Fitting a minibinder to a strand edge of bleomycin resistance protein

A strand edge beside a patch of aromatic side chains poses two chemical problems at once. The backbone offers hydrogen bonds that need a well-aligned partner, while the rings present nonpolar surface interspersed with histidines and acidic groups. The target here is a bacterial bleomycin resistance protein, possibly a single domain of it, and the binder has 70 residues. All structures are computed, and every verdict on binding comes from a prediction about the interface, not from a measurement.

Target sequence: MERIGLGHAVPVLRVRDADAAARFYVDHLGFARDWEHRFAPELPLYLQVVRGDCTLHLSEHEGDGTPHAAVWIAVDDVHALHADLHARGVDATVDEDAPGGATLTVEDPDGNQLRFCRPA

Starting binder: REYTIRLWYRGDDGEEREFELPVTVDLPEDELYRPVRGSLFAMSYAKNDEAREAVFADLEALAERLEAQQ

Here is the predicted structure of the unmutated complex.
Amino acid sequence: MERIGLGHAVPVLRVRDADAAARFYVDHLGFARDWEHRFAPELPLYLQVVRGDCTLHLSEHEGDGTPHAAVWIAVDDVHALHADLHARGVDATVDEDAPGGATLTVEDPDGNQLRFCRPA
Amino acid sequence: REYTIRLWYRGDDGEEREFELPVTVDLPEDELYRPVRGSLFAMSYAKNDEAREAVFADLEALAERLEAQQ
Repeated sequence: MERIGLGHAVPVLRVRDADAAARFYVDHLGFARDWEHRFAPELPLYLQVVRGDCTLHLSEHEGDGTPHAAVWIAVDDVHALHADLHARGVDATVDEDAPGGATLTVEDPDGNQLRFCRPA
Repeated sequence: REYTIRLWYRGDDGEEREFELPVTVDLPEDELYRPVRGSLFAMSYAKNDEAREAVFADLEALAERLEAQQ
């Protein structure tokens, strides 16, 4: 019996300045800037950043959500990620006592939280 | 009202490319964005130039439909 399968979600994060946000994701979180869209230079920018299997959209469009979103992101080794991000200038610490396991939380310039944890 | 659906991306050869599609509609920008955003989601799954061209073809069809509805 076949069941309806859902694929990967693509989180859309609301940002005020997608160029500035993309620089944070690229320079500090090791993402790559992939593609972008805009109707005109004075109109909202929308872009995709990727790292591994993680795909995020950064949107300046007012209808694409509220500030201060949170996204859980699976990572095989939270401490290795912490060391990687520390080398890129991120001053965050691993919460060893988090209920679901060791968790690293990073906040982007717009207050969106990226919560990295190894799924059980 | 004349907009351009513009996408900047990297092709299979590593070269930066730009897709541009003019569309003339009597809609404010946010109402044009609403039907376009599904194609932006499709772009996140386009892993080669053939897949990107399919997204562009869908955008061309969408623009024709929007212009026809005026």

The binder's first strand pairs with the target's backbone at Glu36 and Arg38, and its first helix lies across the target's Trp35, His37, Phe39 and Tyr46. Every change below is in the binder. Each mutant is made from, and compared with, the best design so far, which I call the parent.

The first mutant combines Arg6Lys and Glu29Asp. In the strand, Arg6 pairs its backbone with target Arg38, while Glu29 in the helix touches target Phe39 and Leu43 and hydrogen-bonds to His61. The pair is expected to make little difference, so the parent stays. Lys6 keeps the pairing and adds a backbone hydrogen bond to target His37, and the shorter Asp29 reaches only Leu43. Either these effects cancel or neither matters much.

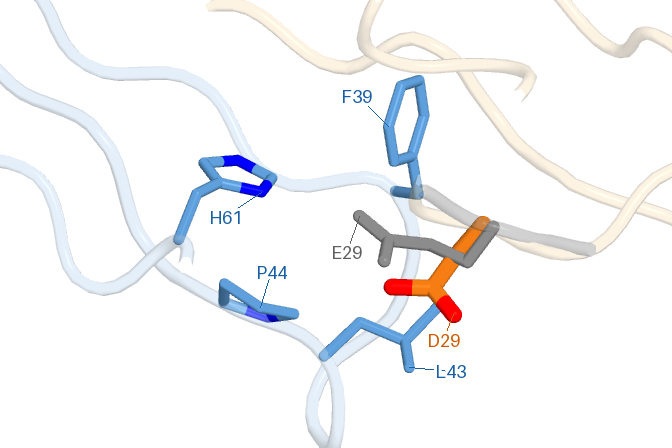
Glu29Asp beside target Phe39, Leu43, Pro44 and His61, with the old side chain in gray, the new one in orange and target residues in blue. Throughout, dashed lines are the polar contacts of just the one model drawn; the description keeps to bonds found in a majority of the models.

Leu40Phe and Met43Ile both lie in the first helix, where Leu40 rests against target Trp35, His37 and Tyr46, and Met43 against Trp35. Together they are expected to hurt badly and are dropped. The new side chains touch the same partners, so the contacts do not explain the loss. A rigid ring or a beta-branched residue might sit awkwardly here, but neither is tested alone.

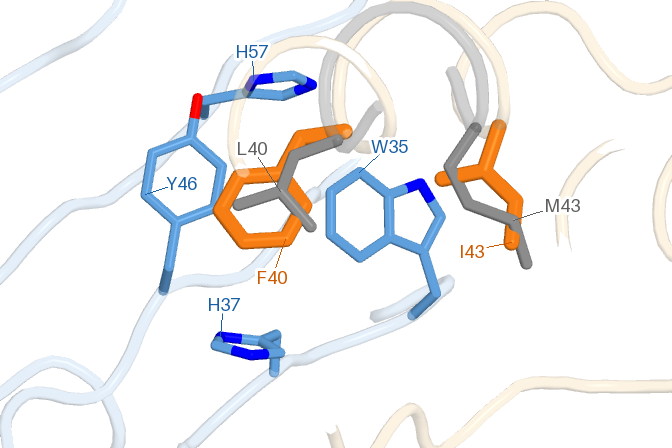
Leu40Phe and Met43Ile with target Trp35, His37, Tyr46 and His57.

Next come Arg6Tyr, at the backbone pairing with target Arg38, and Leu40Ala, over the target's Trp35, His37 and Tyr46. This mutant is expected to hurt and is set aside. Tyr6 keeps the pairing and leans on Arg38, binder Trp8 reaches target Arg33 and Asp34, and binder Arg37 gains a salt bridge to target Asp64. Ala40, however, only grazes Trp35. The likely cost is leaving the aromatic patch poorly covered.

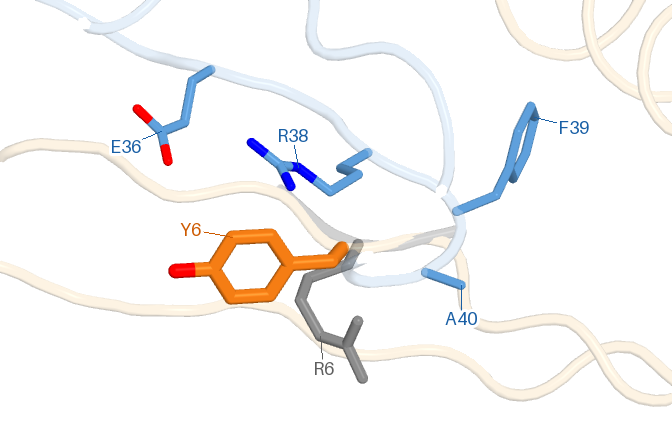
Arg6Tyr near target Glu36, Arg38, Phe39 and Ala40.

Ile5Val shortens a strand residue that touches target Phe39. No real effect is expected, and the parent keeps isoleucine. Val5 still reaches the ring, which suggests that the extra carbon is dispensable.

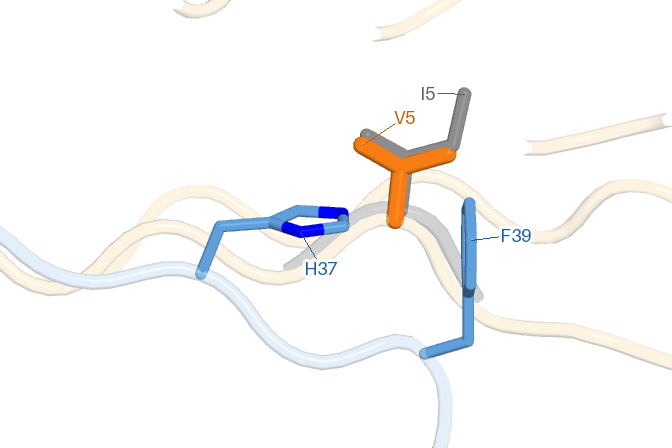
Ile5Val next to target His37 and Phe39.

Trp8Glu replaces a residue that pairs its backbone with target Glu36 and lies against it, and Arg65Glu alters a second-helix position with no steady target contact. The expected effect is neutral, and neither is kept. Glu8 preserves both interactions despite bringing like charges close, and binder Glu29 picks up target Pro44. Glu65 stays clear of the target. Position 8 seems to contribute mainly through its backbone.

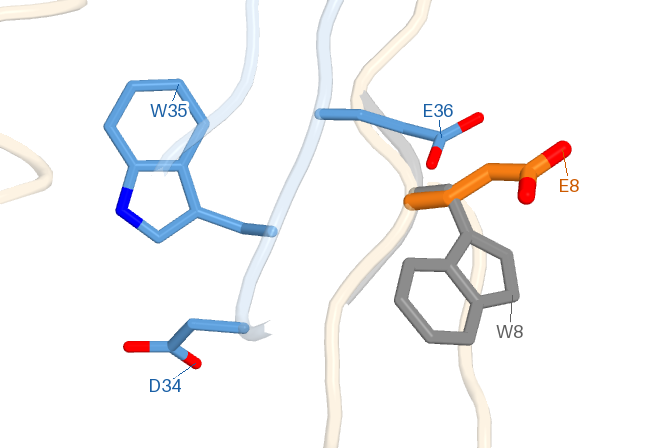
Trp8Glu alongside target Asp34, Trp35 and Glu36.

Ile5Phe comes with Ser44Gln. Ile5 touches target Phe39, and Ser44 in the helix lightly brushes target Val10, Trp35, Gln48, Thr55 and His57. These changes are expected to hurt a great deal, so the parent stands. Phe5 still meets Phe39 and Gln44 settles against Val10, but binder Tyr45 loses its hydrogen bond to the backbone of target His8. New contacts from binder Arg1 to target Glu42 and binder Glu29 to target Pro44 do not compensate. A longer residue at 44 may push the helix away, though the phenylalanine could also be responsible.

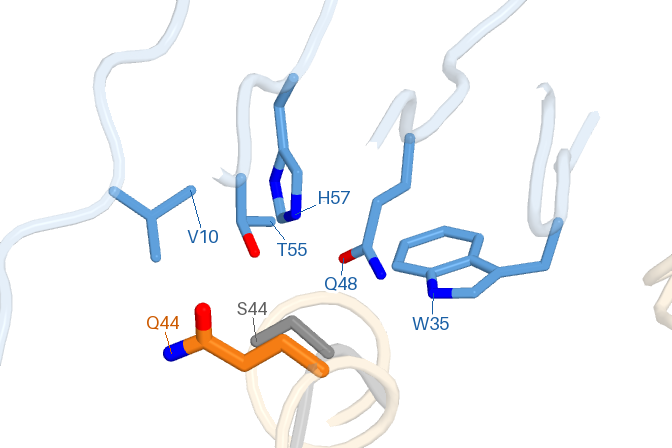
Ser44Gln among target Val10, Trp35, Gln48, Thr55 and His57.

Leu7Lys and Ser44Arg replace a strand leucine touching target Trp35 and His37 and that same closely surrounded serine. Binding is expected to suffer severely, and both are discarded. The complex is too uncertain for new contacts to be read. Long, charged side chains plausibly fit poorly in one or both of these sheltered places.

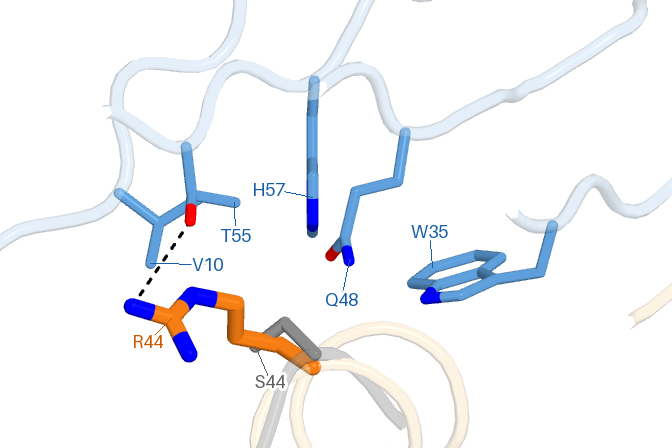
Ser44Arg with target Val10, Trp35, Gln48, Thr55 and His57.

Another mutant joins Tyr33Met to Leu40Asn. Tyr33 in the helix touches target Phe39, Tyr46, His61 and Asp64 and hydrogen-bonds to Asp64, while Leu40 covers target Trp35, His37 and Tyr46. The combination is expected to hurt heavily and is not kept. Again no reliable binding arrangement emerges. Removing a hydrogen-bonding ring and a nonpolar contact together probably leaves the helix too little grip.

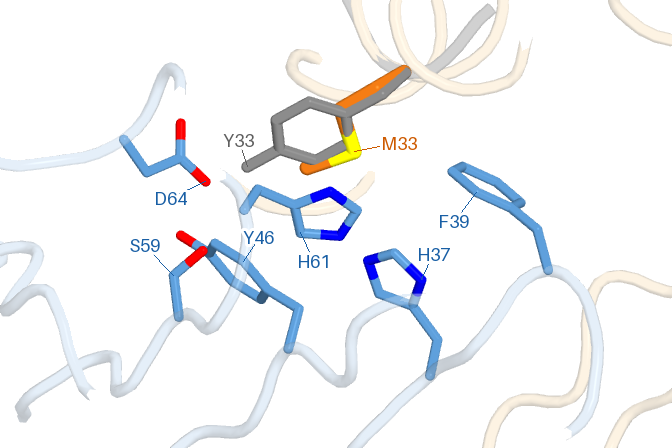
Tyr33Met near target His37, Phe39, Tyr46, His61 and Asp64.

Leu7Ile and Trp8Ile change neighbors in the strand, the first touching target Trp35 and His37 and the second paired with Glu36. They are expected to help, and this mutant becomes the parent. Ile7 touches only His37, and Ile8 keeps the interactions with Glu36, so added contact at these positions is not the explanation. Beta-branched residues favor strands and may steady the pairing edge, although the credit cannot be divided between the two.

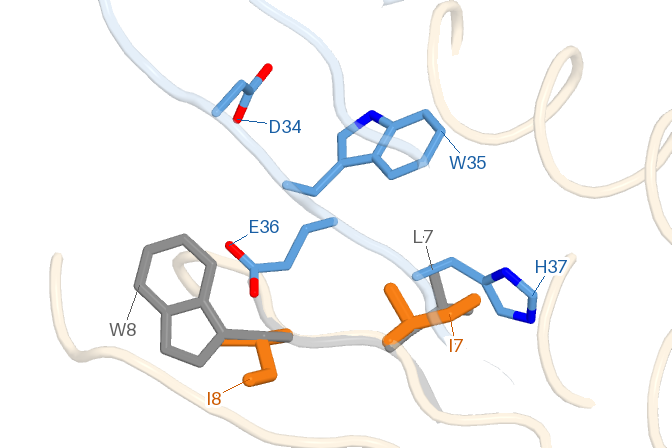
Leu7Ile and Trp8Ile along target Asp34, Trp35, Glu36 and His37.

On this parent, Ile7Met alters the contact with target His37, and Leu40Asn the contact with target Trp35, His37 and Tyr46. The mutant is expected to hurt, so Ile7 and Leu40 remain. Met7 still touches His37, and Asn40 keeps all of leucine's partners and even hydrogen-bonds to His37. Binder Phe41, though, loses the contact it makes with target Val10 in the parent. Burying an amide may cost more than its hydrogen bond returns, and methionine also gives up the beta branching.

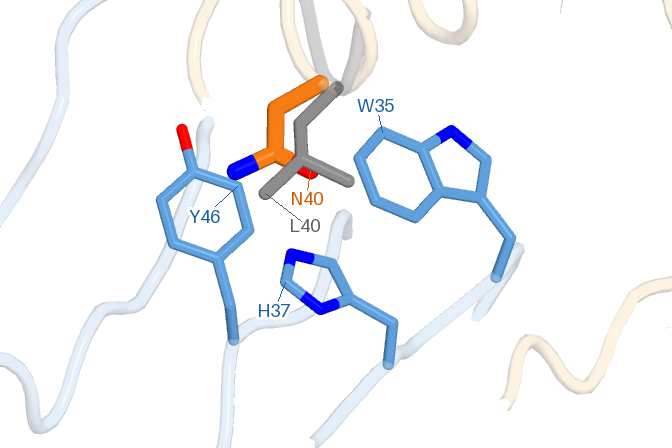
Leu40Asn against target Trp35, His37 and Tyr46.

Arg10Glu changes a strand residue that just grazes target Asp34, and Tyr33Gln removes the ring lying among target Phe39, Tyr46, His61 and Asp64. These too are expected to hurt and are left behind. Glu10 pairs its backbone with Asp34, binder Arg37 reaches target Tyr46 and Asp64, and binder Ser44 hydrogen-bonds to target His57. But Gln33 keeps only Phe39 and His61, while binder Leu40 loses target Tyr46 and binder Phe41 loses target Val10. The extra polar contacts apparently cannot make up for a less well seated helix.

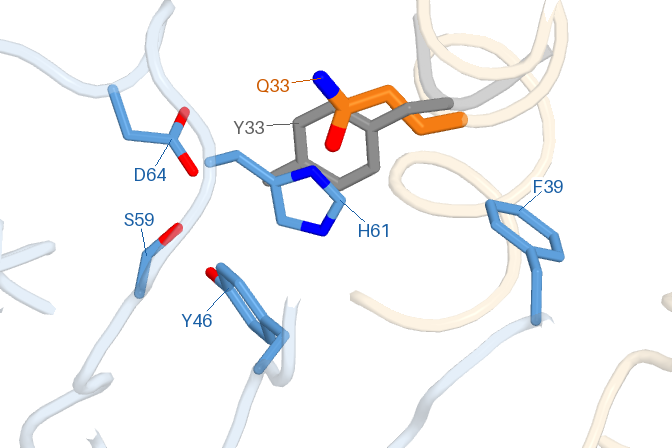
Tyr33Gln with target Phe39, Tyr46, His61 and Asp64.

Leu32Gln is a single change to a helix residue resting on target Phe39. It is expected to hurt sharply, and the leucine stays. Gln32 hardly reaches the ring, binder Ile5 and Glu29 lose it too, and Glu29 gives up its hydrogen bond to target His61. Polar contacts appear elsewhere, from binder Arg10, Arg37 and Met43 to target Asp34, Asp64 and Trp35 respectively. Leu32 seems to hold together a nonpolar pocket around Phe39 that those gains cannot replace.

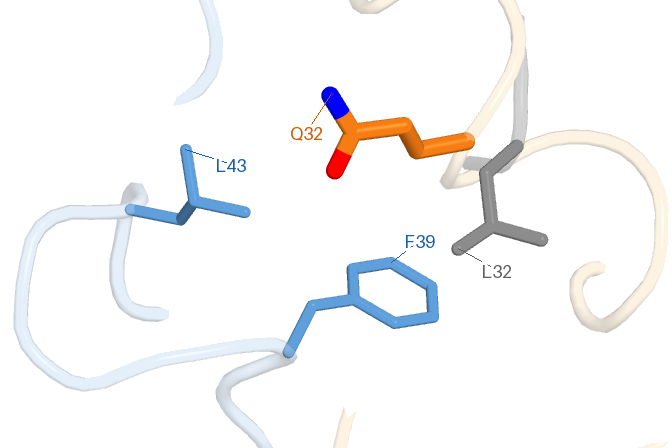
Leu32Gln beside target Phe39 and Leu43.

Val36Tyr enlarges another helix residue touching target Phe39, and is paired with Leu40Asn over target Trp35, His37 and Tyr46. A large loss of binding is expected, and the parent is retained. The prediction gives no trustworthy placement for the binder. Since Asn40 appeared earlier with a milder penalty, tyrosine may be crowding the pocket, but that is indirect evidence.

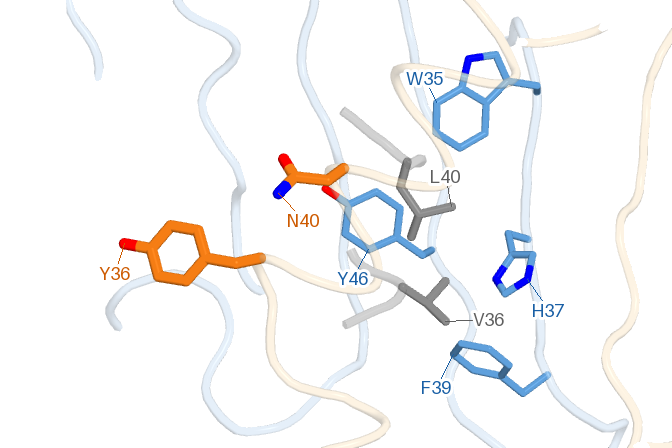
Val36Tyr and Leu40Asn with target Trp35, His37, Phe39 and Tyr46.

Arg6Lys returns, this time with Glu29Tyr. Arg6 pairs with target Arg38, and Glu29 now touches target Phe39, Leu43 and Pro44 and hydrogen-bonds to His61. The changes are expected neither to help nor to hurt, and are not adopted. Lys6 again adds the backbone hydrogen bond to target His37. Tyr29 lies against Leu43, Pro44 and His61 without glutamate's hydrogen bond, so position 29 looks tolerant.

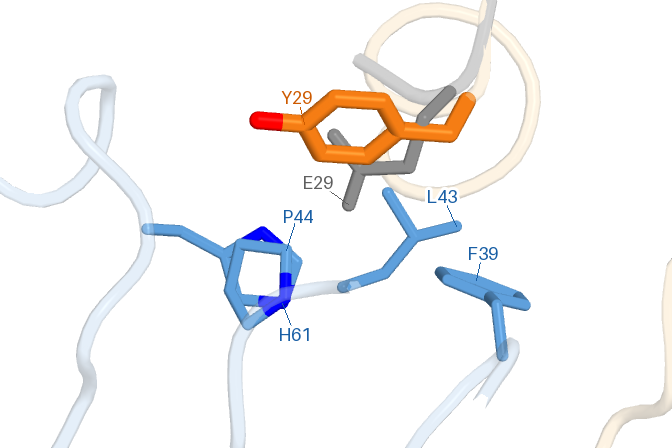
Glu29Tyr near target Phe39, Leu43, Pro44 and His61.

Arg6Gln, by itself, changes the residue paired with target Arg38. It is expected to help and is carried into the new parent. Gln6 keeps the pairing and adds a backbone hydrogen bond to target His37, but lysine made that bond too, with no net benefit in either mutant. A likelier reason is the removal of positive charge next to Arg38. Tyrosine also removed it, though Leu40Ala could have masked any gain.

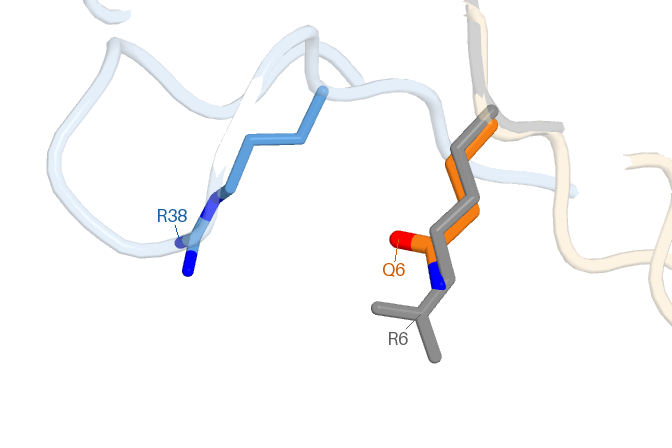
Arg6Gln opposite target Arg38.

Tyr33His changes the ring that touches target Phe39, Tyr46, His61 and Asp64, and Phe56His a second-helix residue with no steady target contact. This pair is expected to hurt greatly and is rejected. His33 retains only Phe39, binder Glu29 loses target Phe39 and His61, and binder Leu40 loses target Tyr46, despite new backbone hydrogen bonds from binder Arg10 to target Asp34 and binder Met43 to target Trp35. His56 remains off the interface. Phe56 may support the binder's own core, but this mutant cannot separate that from the effect at 33.

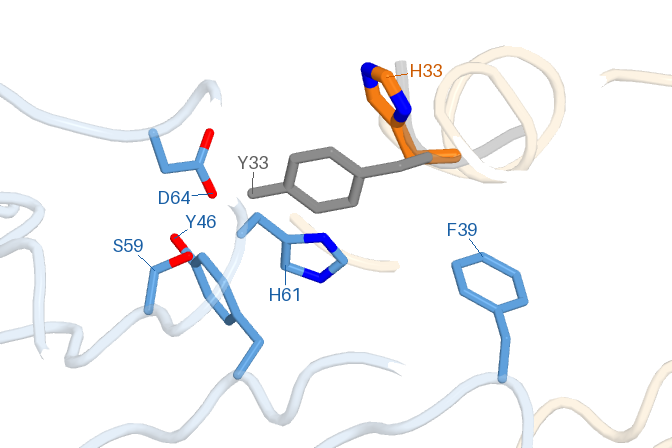
Tyr33His with target Phe39, Tyr46, His61 and Asp64.

Arg34Ala trims a first-helix residue that makes no lasting contact with the target. Binding is expected to stay about the same, so Arg34 remains. Alanine makes no steady contact either, consistent with a side chain facing away from the site.

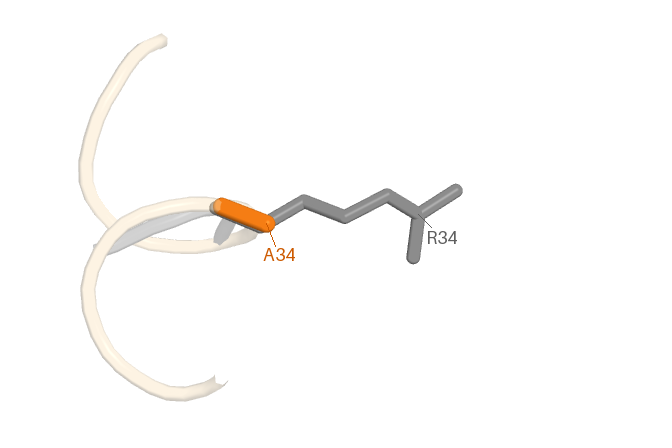
Arg34Ala, with no target residue close enough to be drawn.

Tyr33His is also tried with Pro35Gln. Tyr33 makes its usual contacts, including the hydrogen bond to target Asp64, and Pro35 in the same helix has no steady target partner. Here the changes are expected to help, and the mutant takes over as parent. His33 keeps all of tyrosine's partners and the hydrogen bond, Gln35 stays off the target, and binder Arg1 loses a salt bridge to target Glu42, so the contacts show no obvious gain. Replacing proline may let the helix form more regularly. Histidine can evidently fit at 33, which casts suspicion on Phe56His in the earlier pair, though neither change here is isolated.

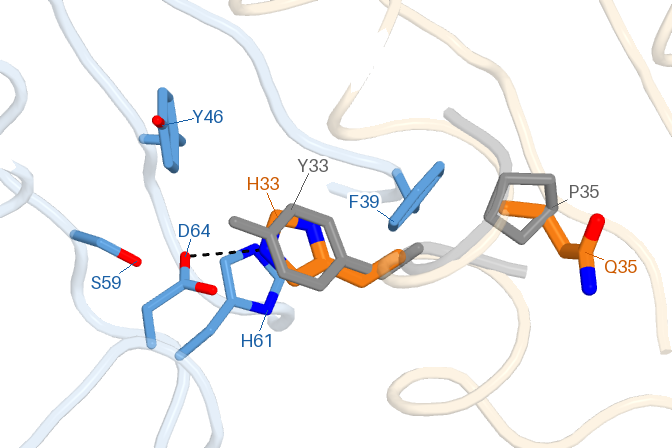
Tyr33His and Pro35Gln near target Phe39, Tyr46, His61 and Asp64.

Glu29Thr and Leu40Trp replace the glutamate beside target Phe39, Leu43, Pro44 and His61 and the leucine over target Trp35, His37 and Tyr46. No appreciable change is expected, and the parent stays. Thr29 touches only Phe39, while Trp40 keeps leucine's partners. Binder Ile5 gains target His37, and binder Tyr45 loses its hydrogen bond to target His8. Position 40 can apparently accept a large ring in this setting, so bulk alone is a poor explanation for the earlier result with Leu40Phe and Met43Ile.

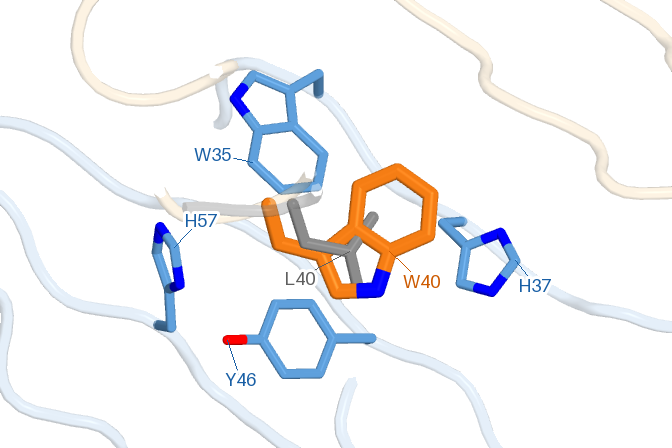
Leu40Trp against target Trp35, His37, Tyr46 and His57.

The best design overall carries Arg6Gln, Leu7Ile, Trp8Ile, Tyr33His and Pro35Gln. It is predicted to bind far better than the starting binder, and its interface is modelled with confidence.

Final binder: REYTIQIIYRGDDGEEREFELPVTVDLPEDELHRQVRGSLFAMSYAKNDEAREAVFADLEALAERLEAQQ

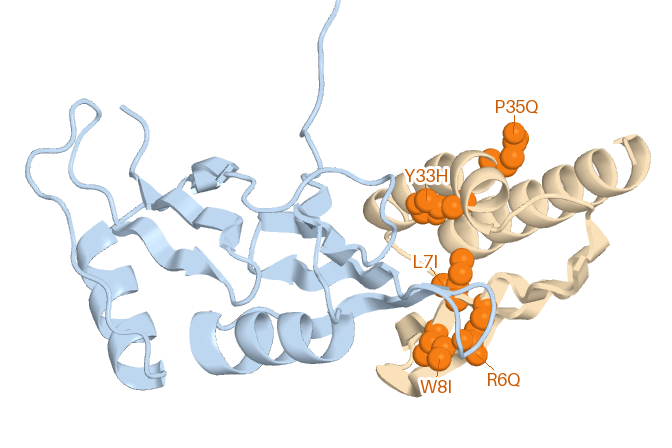
The final complex, with the target in pale blue, the binder in pale orange and the side chains that differ from the start as orange spheres.

For this target, the predictions favor a binder strand whose positions 4, 6 and 8 pair with the backbone of target Phe39, Arg38 and Glu36, with uncharged glutamine at 6 and isoleucines at 7 and 8. They favor enclosing target Phe39 with binder Tyr3, isoleucine or valine at 5, Val36 and especially Leu32. Binder position 33 appears to want a ring that can hydrogen-bond to target Asp64, which also forms a salt bridge with binder Arg37. Position 40 appears to need a substantial nonpolar side chain over target Trp35, His37 and Tyr46. Further along the helix, binder Phe41, Met43 and Tyr45 meet target Val10, Trp35 and the backbone of His8. Binder positions 29 and 34 allow more freedom.

The clearest thing to avoid is a polar replacement such as glutamine at binder position 32. On evidence from paired changes, the predictions also disfavor alanine or asparagine at 40, flexible side chains at 33, bulky ones at 36 or 44, and histidine in place of Phe56. They favor keeping the aromatic patch well covered over collecting extra hydrogen bonds and salt bridges around it.